The target is a bacterial dinitrogenase iron-molybdenum cofactor biosynthesis domain-containing protein: MKIVIISKAEYVAPRFDLATEVTIYSVISGRTKGEPRTVLLPGPSGDDLCGLILKEDANMIVCGGIEEEHYQYLVWKKIKVVDRVIGKTADVLSLALAGNLQAGAIVRGEVDGGSEK

The binder is a nanobody, and this is its starting sequence: QVQLVESGGGLVQTGDSLRLSCAASGRIDSRYWMGWFRQAPGKERELVAAIRWGAGLTYYADFAKGRFTISRDNAKNMLYLRMSSLKPEDTAVYYCAASGKRGPPYKISLYAYWGQGTQVTVSS

Here is the predicted structure of the unmutated complex.
């Protein structure tokens, strides 16, 4: 199973069509196998990003906002799309591996220093 | 404005292969679809295959999967359909089409520009 997180550094990228980076995880029995692989696009393109996702044989993608056209294309290609996700890729991946990641998730990590709790 | 001219149709036998070509004049937006449609007598025009002009993403009707291949050459402004393992039920007029907007490639209303069609006849 391959999970692709549409990423911007350590976070899920806010916009699918503006992203230039993906992080690819091979998953067996609910655990990542080997090191994740990062792939960069030369520039932002939702179409090129769809092409990369297909080339990598993704079973599931995790992203932020995605236009309906790209969403429907990936679903038609039998790829599960978990969209409107906000959070760090590490935290988001943990939820995905546990089967607990849903579209629209806001995944909070540690709070910023200096104020509450 | 886009003008489209198909070629490559003809009479072939069951099991044969055939390549259709479509020459496009004018600029095609990289985010738009070009596609092949077909219409047999007494039937509605149906999508065969479509390709995203810039990125080359493809879409195929179920009957075309595994037998037909859509491709394009952006430099020559050409669209192609390679058809293999042809059957009598593939007999139709084949149309080249270009979308006038972004949208789902299987919806015929997406396509604003059409060629005049080329006849493909597959005999037993």
């Amino acid at each position: 199973m391959k999970i692709v997180i549409i990423s911007k550094a350590e976070y899920v990228a806010p916009r699918f069509d503006l992203a230039t980076e993906v992080t690819i995880y091979s998953v067996i029995s609910g655990r990542t196998k080997g090191e994740p692989r990062t792939v960069l696009l030369p520039g932002p393109s939702g179409d090129d990003l769809c092409g990369l996702i297909l080339k990598e044989d993704a079973n599931m993608i995790v992203c932020g906002g995605i236009e309906e056209e790209h969403y429907q294309y990936l679903v038609w290609k039998k790829i599960k799309v978990v969209d409107r996700v906000i959070g760090k890729t590490a935290d988001v991946l943990s939820l995905a591996l546990a089967g607990n990641l849903q579209a629209g998730a806001i995944v909070r990590g540690e709070v910023d220093g200096g104020s509450e709790k | 404005q886009v003008q489209l001219v198909e070629s490559g149709g003809g009479l072939v036998q069951t099991g044969d292969s055939l390549r259709l070509s479509c020459a496009a004049s004018g600029r095609i937006d990289s985010r738009y679809w070009m596609g092949w449609f077909r219409q047999a007598p007494g039937k509605e025009r149906e999508l065969v295959a479509a390709i995203r002009w810039g990125a080359g993403l493809t879409y195929y009707a179920d009957f075309a999967k595994g037998r037909f291949t859509i491709s394009r050459d952006n430099a020559k402004n050409m669209l192609y359909l390679r058809m293999s393992s042809l059957k009598p039920e593939d007999t139709a007029v084949y149309y080249c089409a270009a979308s006038g907007k972004r949208g789902p490639p299987y919806k015929i209303s997406l396509y604003a520009y059409w060629g005049q069609g080329t006849q493909v006849t597959v005999s037993s």

The structures and outcomes described here all come from a structure prediction model; none is a laboratory measurement. Residues are numbered sequentially along each chain, not by an antibody scheme.

The site on the target is mostly helical. It offers an acidic group (D47, E67, E68, E69), an aromatic pair (Y73, W76), the small residues C50 and G51, the polar Q72, and a basic edge at K77 and K78. In the starting model, the binder's CDR2 does much of the work. R52 forms salt bridges with D47 and E69, A55 and L57 sit against D47, L57 also reaches C50 and Y73, and Y59 lies against W76. The backbone of T58 hydrogen-bonds to Y73 and K77. From CDR1, W33 covers Y73. From CDR3, R102 pairs with E67 and E69, while the backbone of G103 hydrogen-bonds to E69. This design is the first incumbent, the one each mutant must beat.

The first mutant combines W33F in CDR1, Y59L in CDR2 and R102V in CDR3. The predicted effect is negative, and the incumbent stays. In the incumbent, W33 rests on the target's Y73, Y59 on W76, and R102 pairs with E67 and E69. The mutant's complex is not placed with confidence, so its new contacts cannot be read. V102 has no charge to offer the two glutamates, which may contribute, but the three substitutions cannot be separated.

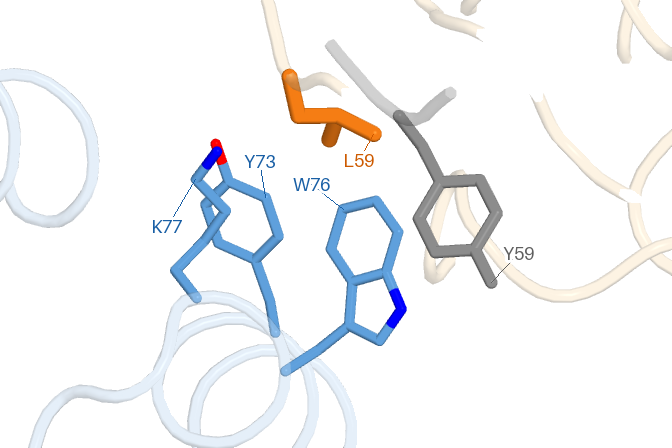
Close-up of Y59L, with the old side chain in gray, the new one in orange and target residues Y73, W76 and K77 in blue. These views use one predicted model apiece and draw its polar contacts as dashes; the text goes by what most predictions agree on, which may be fewer bonds.

The next mutant carries R52K in CDR2 and L110I in CDR3. Together they are computed to be favorable, and this mutant becomes the incumbent. K52 keeps everything R52 had: contact with D47 and salt bridges to both D47 and E69. Residue 110 has no steady contact with the target before or after. The contacts therefore do not explain the gain, though they do show that lysine can supply the positive charge this acidic patch appears to welcome.

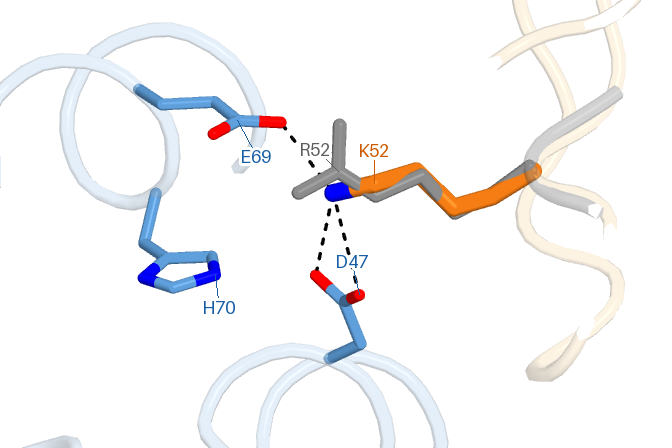
Close-up of R52K beside target residues D47, E69 and H70.

W33K in CDR1 is now paired with Y59L in CDR2. The predicted effect is strongly negative, so the incumbent is kept. There, W33 lies against the target's Y73 and hydrogen-bonds to E69, while Y59 covers W76. Neither replacement can be assigned a reliable contact in the mutant. One plausible reason is that K33 gives up an aromatic surface facing Y73, but Y59L changes at the same time and the blame cannot be divided.

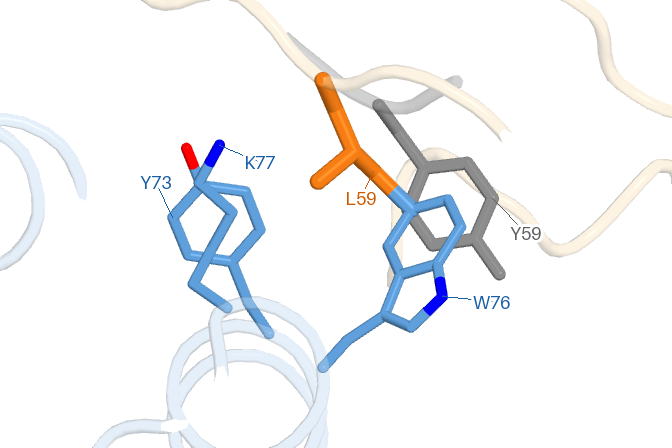
Close-up of Y59L, here made alongside W33K, with target residues Y73, W76 and K77.

A single substitution follows in CDR2: A55L. It is computed to be highly unfavorable and is not carried forward. A55 is a small side chain resting against the target's D47, and with leucine the model no longer settles on a dependable arrangement. The likely cause is size: the longer side chain may not fit where alanine does.

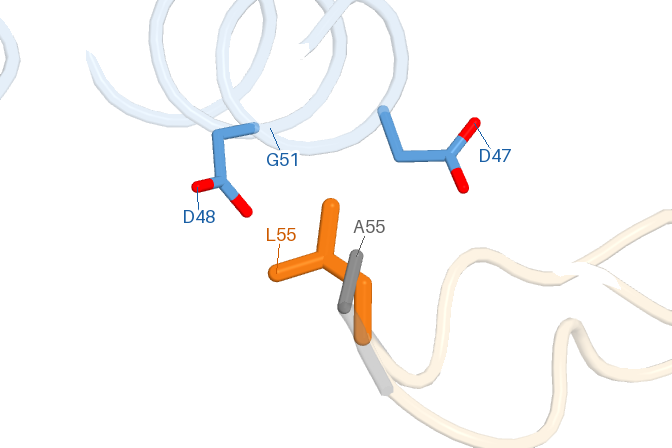
Close-up of A55L with target residues D47, D48 and G51.

Y59G, also in CDR2, is tested alone. The predicted effect is strongly positive, and the mutant becomes the incumbent. This substitution removes a whole aromatic side chain that had been lying against the target's W76; G59 makes only slight contact with W76 and K77. Other parts of the binder come in instead. The framework residue L47 and P105 of CDR3 now rest on W76, and P104 reaches Q72. A reasonable inference is that removing the bulk of tyrosine lets these neighbors approach, which is worth more in the model than the contact it costs.

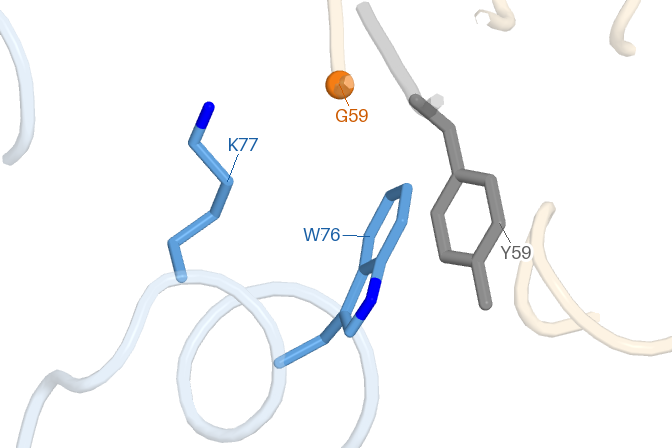
Close-up of Y59G with target residues W76 and K77.

Two CDR2 substitutions come next, K52L and L57I. Their combined effect is computed to be very unfavorable, and the incumbent remains. K52 holds salt bridges with the target's D47 and E69, and L57 touches D47, C50 and Y73. The mutant yields no trustworthy placement. Leucine cannot pair with the acids, a probable part of the loss, but the share due to L57I is unknown.

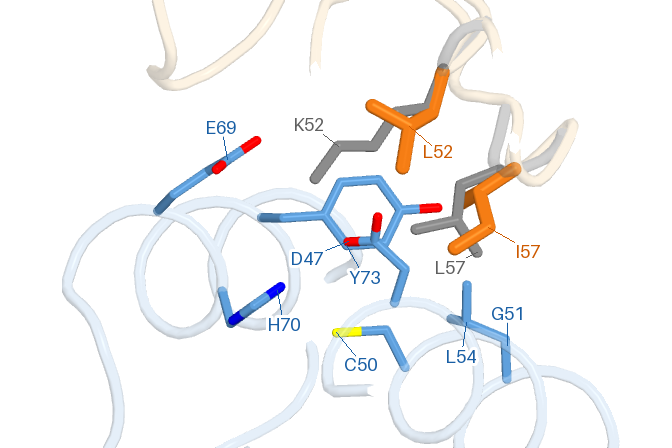
Close-up of K52L and L57I, laid onto the earlier design's pose, with target residues D47, C50, G51, L54, E69, H70 and Y73.

L57F then changes that same CDR2 position by itself. The predicted effect is again strongly negative, and the substitution is dropped. L57 sits among the target's D47, C50 and Y73, and the model cannot place the phenylalanine version reliably. Although an aromatic ring might seem a natural partner for Y73, its larger size is probably a poor match for the space leucine occupies.

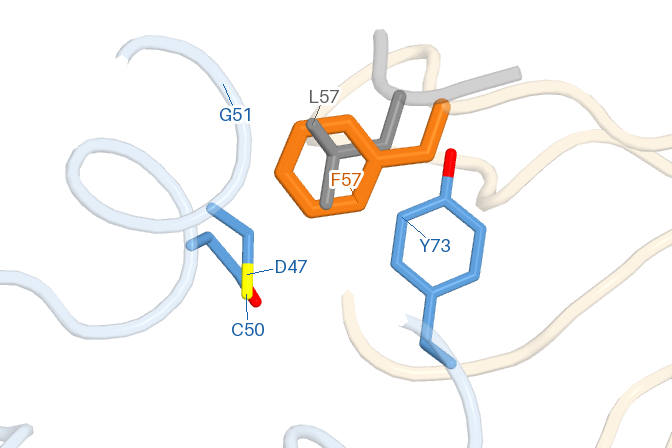
Close-up of L57F with target residues D47, C50, G51 and Y73.

At CDR2 position 55, the substitution is now A55D. It is computed to be highly unfavorable, and the incumbent holds. The alanine touches the target's D47; the aspartate version has no confident placement. Aspartate is larger than alanine and also brings a negative charge toward an acidic residue, so both features may count against it.

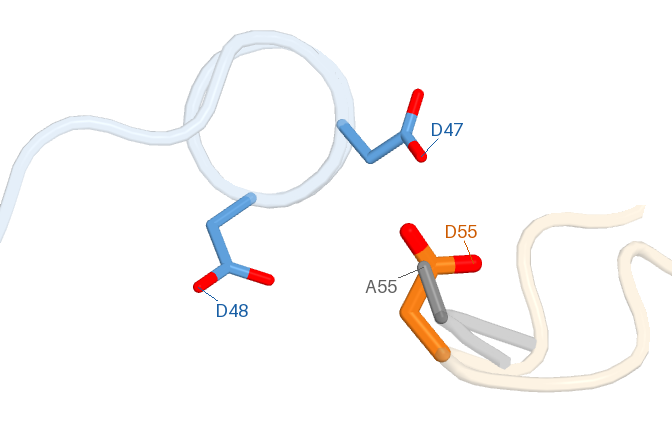
Close-up of A55D with target residues D47 and D48.

A triple mutant joins T58F in CDR2 to G103K and P105E in CDR3. The predicted effect is strongly negative, and none of the three is kept. The backbone of residue 58 still hydrogen-bonds to the target's K77 but loses Y73. K103 has no steady contact, where G103 had a slight one with E69. E105 gives up P105's place against W76 for a faint touch on E68, and nearby R102 loses its salt bridge with E69. Putting a glutamate near acidic E68 is a likely handicap, though the trial does not isolate it.

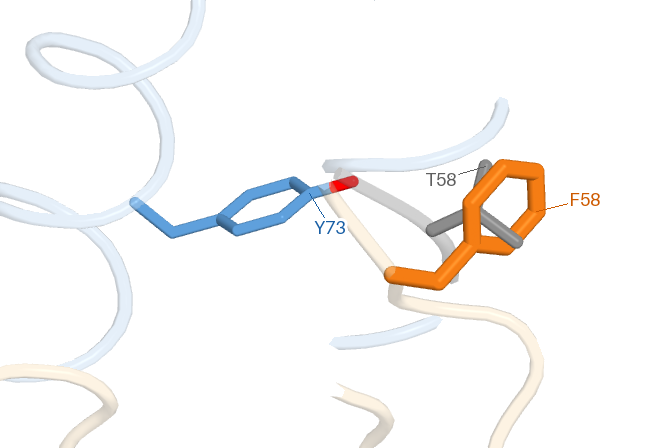
Close-up of T58F with target residue Y73.

Another triple mutant uses T58S in CDR2 with P105V and Y106H in CDR3. This set is computed to be favorable and becomes the incumbent. S58 retains both backbone hydrogen bonds, to the target's Y73 and K77. V105 still rests on W76, as P105 did, and H106 keeps Y106's contact with W76 while adding a hydrogen bond to it. P104 also gains contact with E68, whereas A55 loses its contact with D47. The extra polar contact at W76 may help, but the credit belongs to the set.

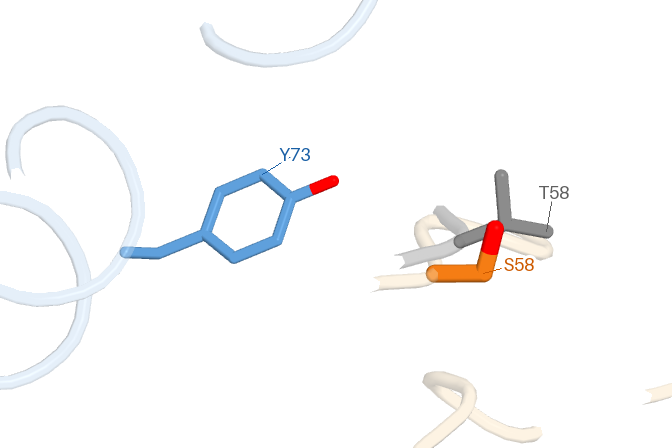
Close-up of T58S with target residue Y73.

S58W places a large aromatic at that CDR2 position. The predicted effect is neutral, so the incumbent is retained. Both backbone hydrogen bonds, to the target's Y73 and K77, survive. Elsewhere the contacts trade: A55 regains D47, D62 pairs with K78, and R102 gains D47 but loses E67, while H106 loses its hydrogen bond to W76. These gains and losses may roughly cancel.

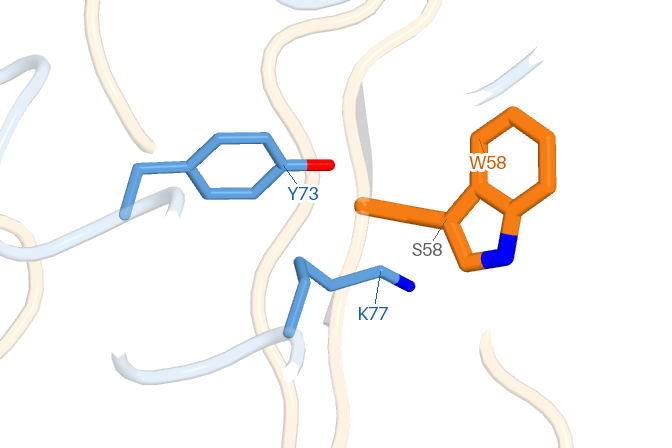
Close-up of S58W with target residues Y73 and K77.

In CDR3, H106K is tried alone. It is computed to be neither favorable nor unfavorable to any clear degree, and H106 stays. K106 still lies against the target's W76 but lacks histidine's hydrogen bond. Meanwhile W33 gains a hydrogen bond to E69, and A55 touches D47 again. As before, the exchange looks balanced.

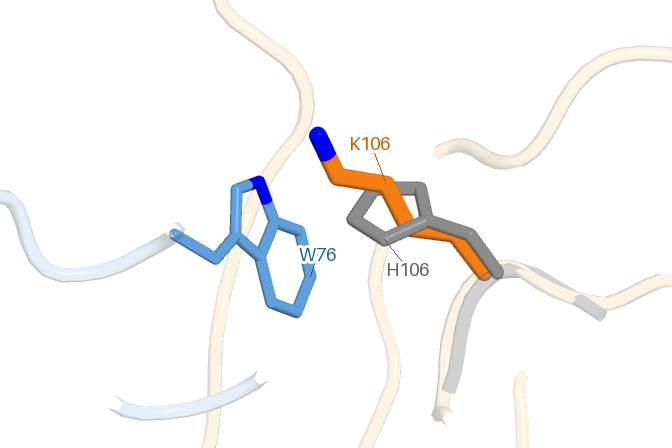
Close-up of H106K with target residue W76.

The following mutant restores tyrosine in CDR2 with G59Y and adds P104V in CDR3. The predicted effect is negative, and the incumbent is unchanged. Y59 recovers its contact with the target's W76, but L47 loses its own, and H106 loses its hydrogen bond there. V104 touches E68 and Q72 just as P104 did. Crowding around W76 by the bulky tyrosine would fit this pattern, although P104V may also contribute.

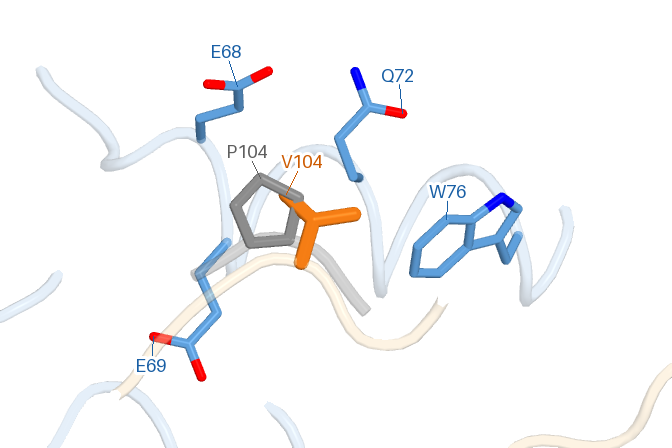
Close-up of P104V with target residues E68, E69, Q72 and W76.

Two lysines enter CDR3 together as G103K and P104K. The pair is computed to be unfavorable and is set aside. On paper it looks attractive: K104 keeps contact with the target's E68 and Q72 and adds a salt bridge to E68, while W33 hydrogen-bonds to E69. Against that, R102 loses its salt bridge with E67 and H106 its hydrogen bond to W76. The contacts do not clearly explain why the losses should outweigh the gains.

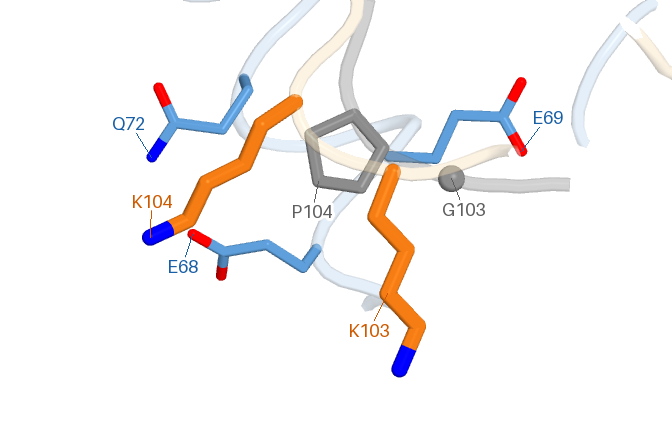
Close-up of G103K and P104K with target residues E68, E69 and Q72.

The same two CDR3 positions are changed again, to G103D and P104L. The predicted effect is strongly negative, and the incumbent stands. D103 makes only slight contact with the target's E69, L104 keeps Q72 but loses E68, and H106 loses all its listed contact with W76. An aspartate beside acidic E69 is a probable burden, but P104L is not tested separately.

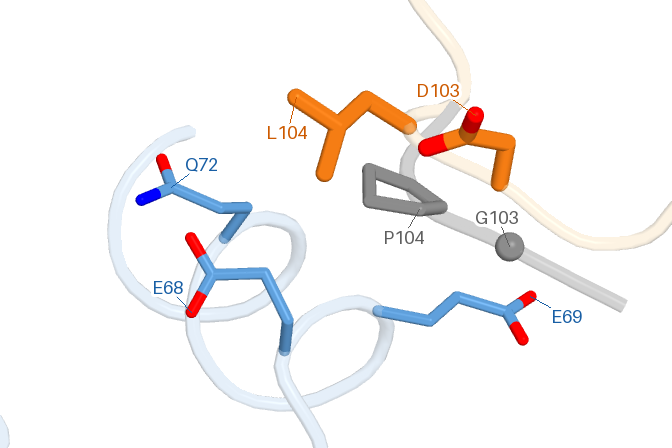
Close-up of G103D and P104L with target residues E68, E69 and Q72.

The overall best is therefore the mutant that introduced T58S, P105V and Y106H, which also carries R52K, L110I and Y59G. It is predicted to be far better than the starting design, and its modelled interface is confident: QVQLVESGGGLVQTGDSLRLSCAASGRIDSRYWMGWFRQAPGKERELVAAIKWGAGLSGYADFAKGRFTISRDNAKNMLYLRMSSLKPEDTAVYYCAASGKRGPVHKISIYAYWGQGTQVTVSS

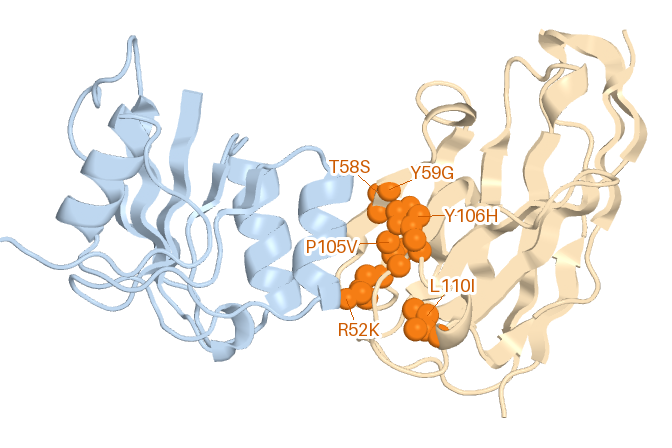
The whole final complex, with the target in pale blue, the binder in pale orange and the side chains that differ from the start as orange spheres.

What the predictions favor at this site is a positive charge facing the acids, and compact, well-fitted contacts around the aromatics. At position 52, arginine and lysine both pair with D47 and E69; the one uncharged replacement fails, though alongside L57I. R102 likewise serves E67 and E69, and its only substitution, to valine, sits in a losing group. Position 55 needs a small side chain, since leucine and aspartate each fail alone. Position 57 favors leucine: phenylalanine fails alone, and isoleucine only in company. Position 58 works through its backbone, so serine, threonine and even tryptophan are tolerated. Position 59 favors glycine, which leaves W76 open to L47 and CDR3. There, valine at 105 and histidine at 106 suit W76, with lysine at 106 about equal. W33 is best left to cover Y73, and G103 and P104 are best left alone, although their replacements were only ever tested in combination. Avoid added bulk at 55 and 57, and avoid negative charge near D47, E68 and E69. A new salt bridge is no guarantee of improvement, as P104K with G103K shows. One weak spot remains for later work: the framework residue K65 lies close to the target's K78, like charge facing like.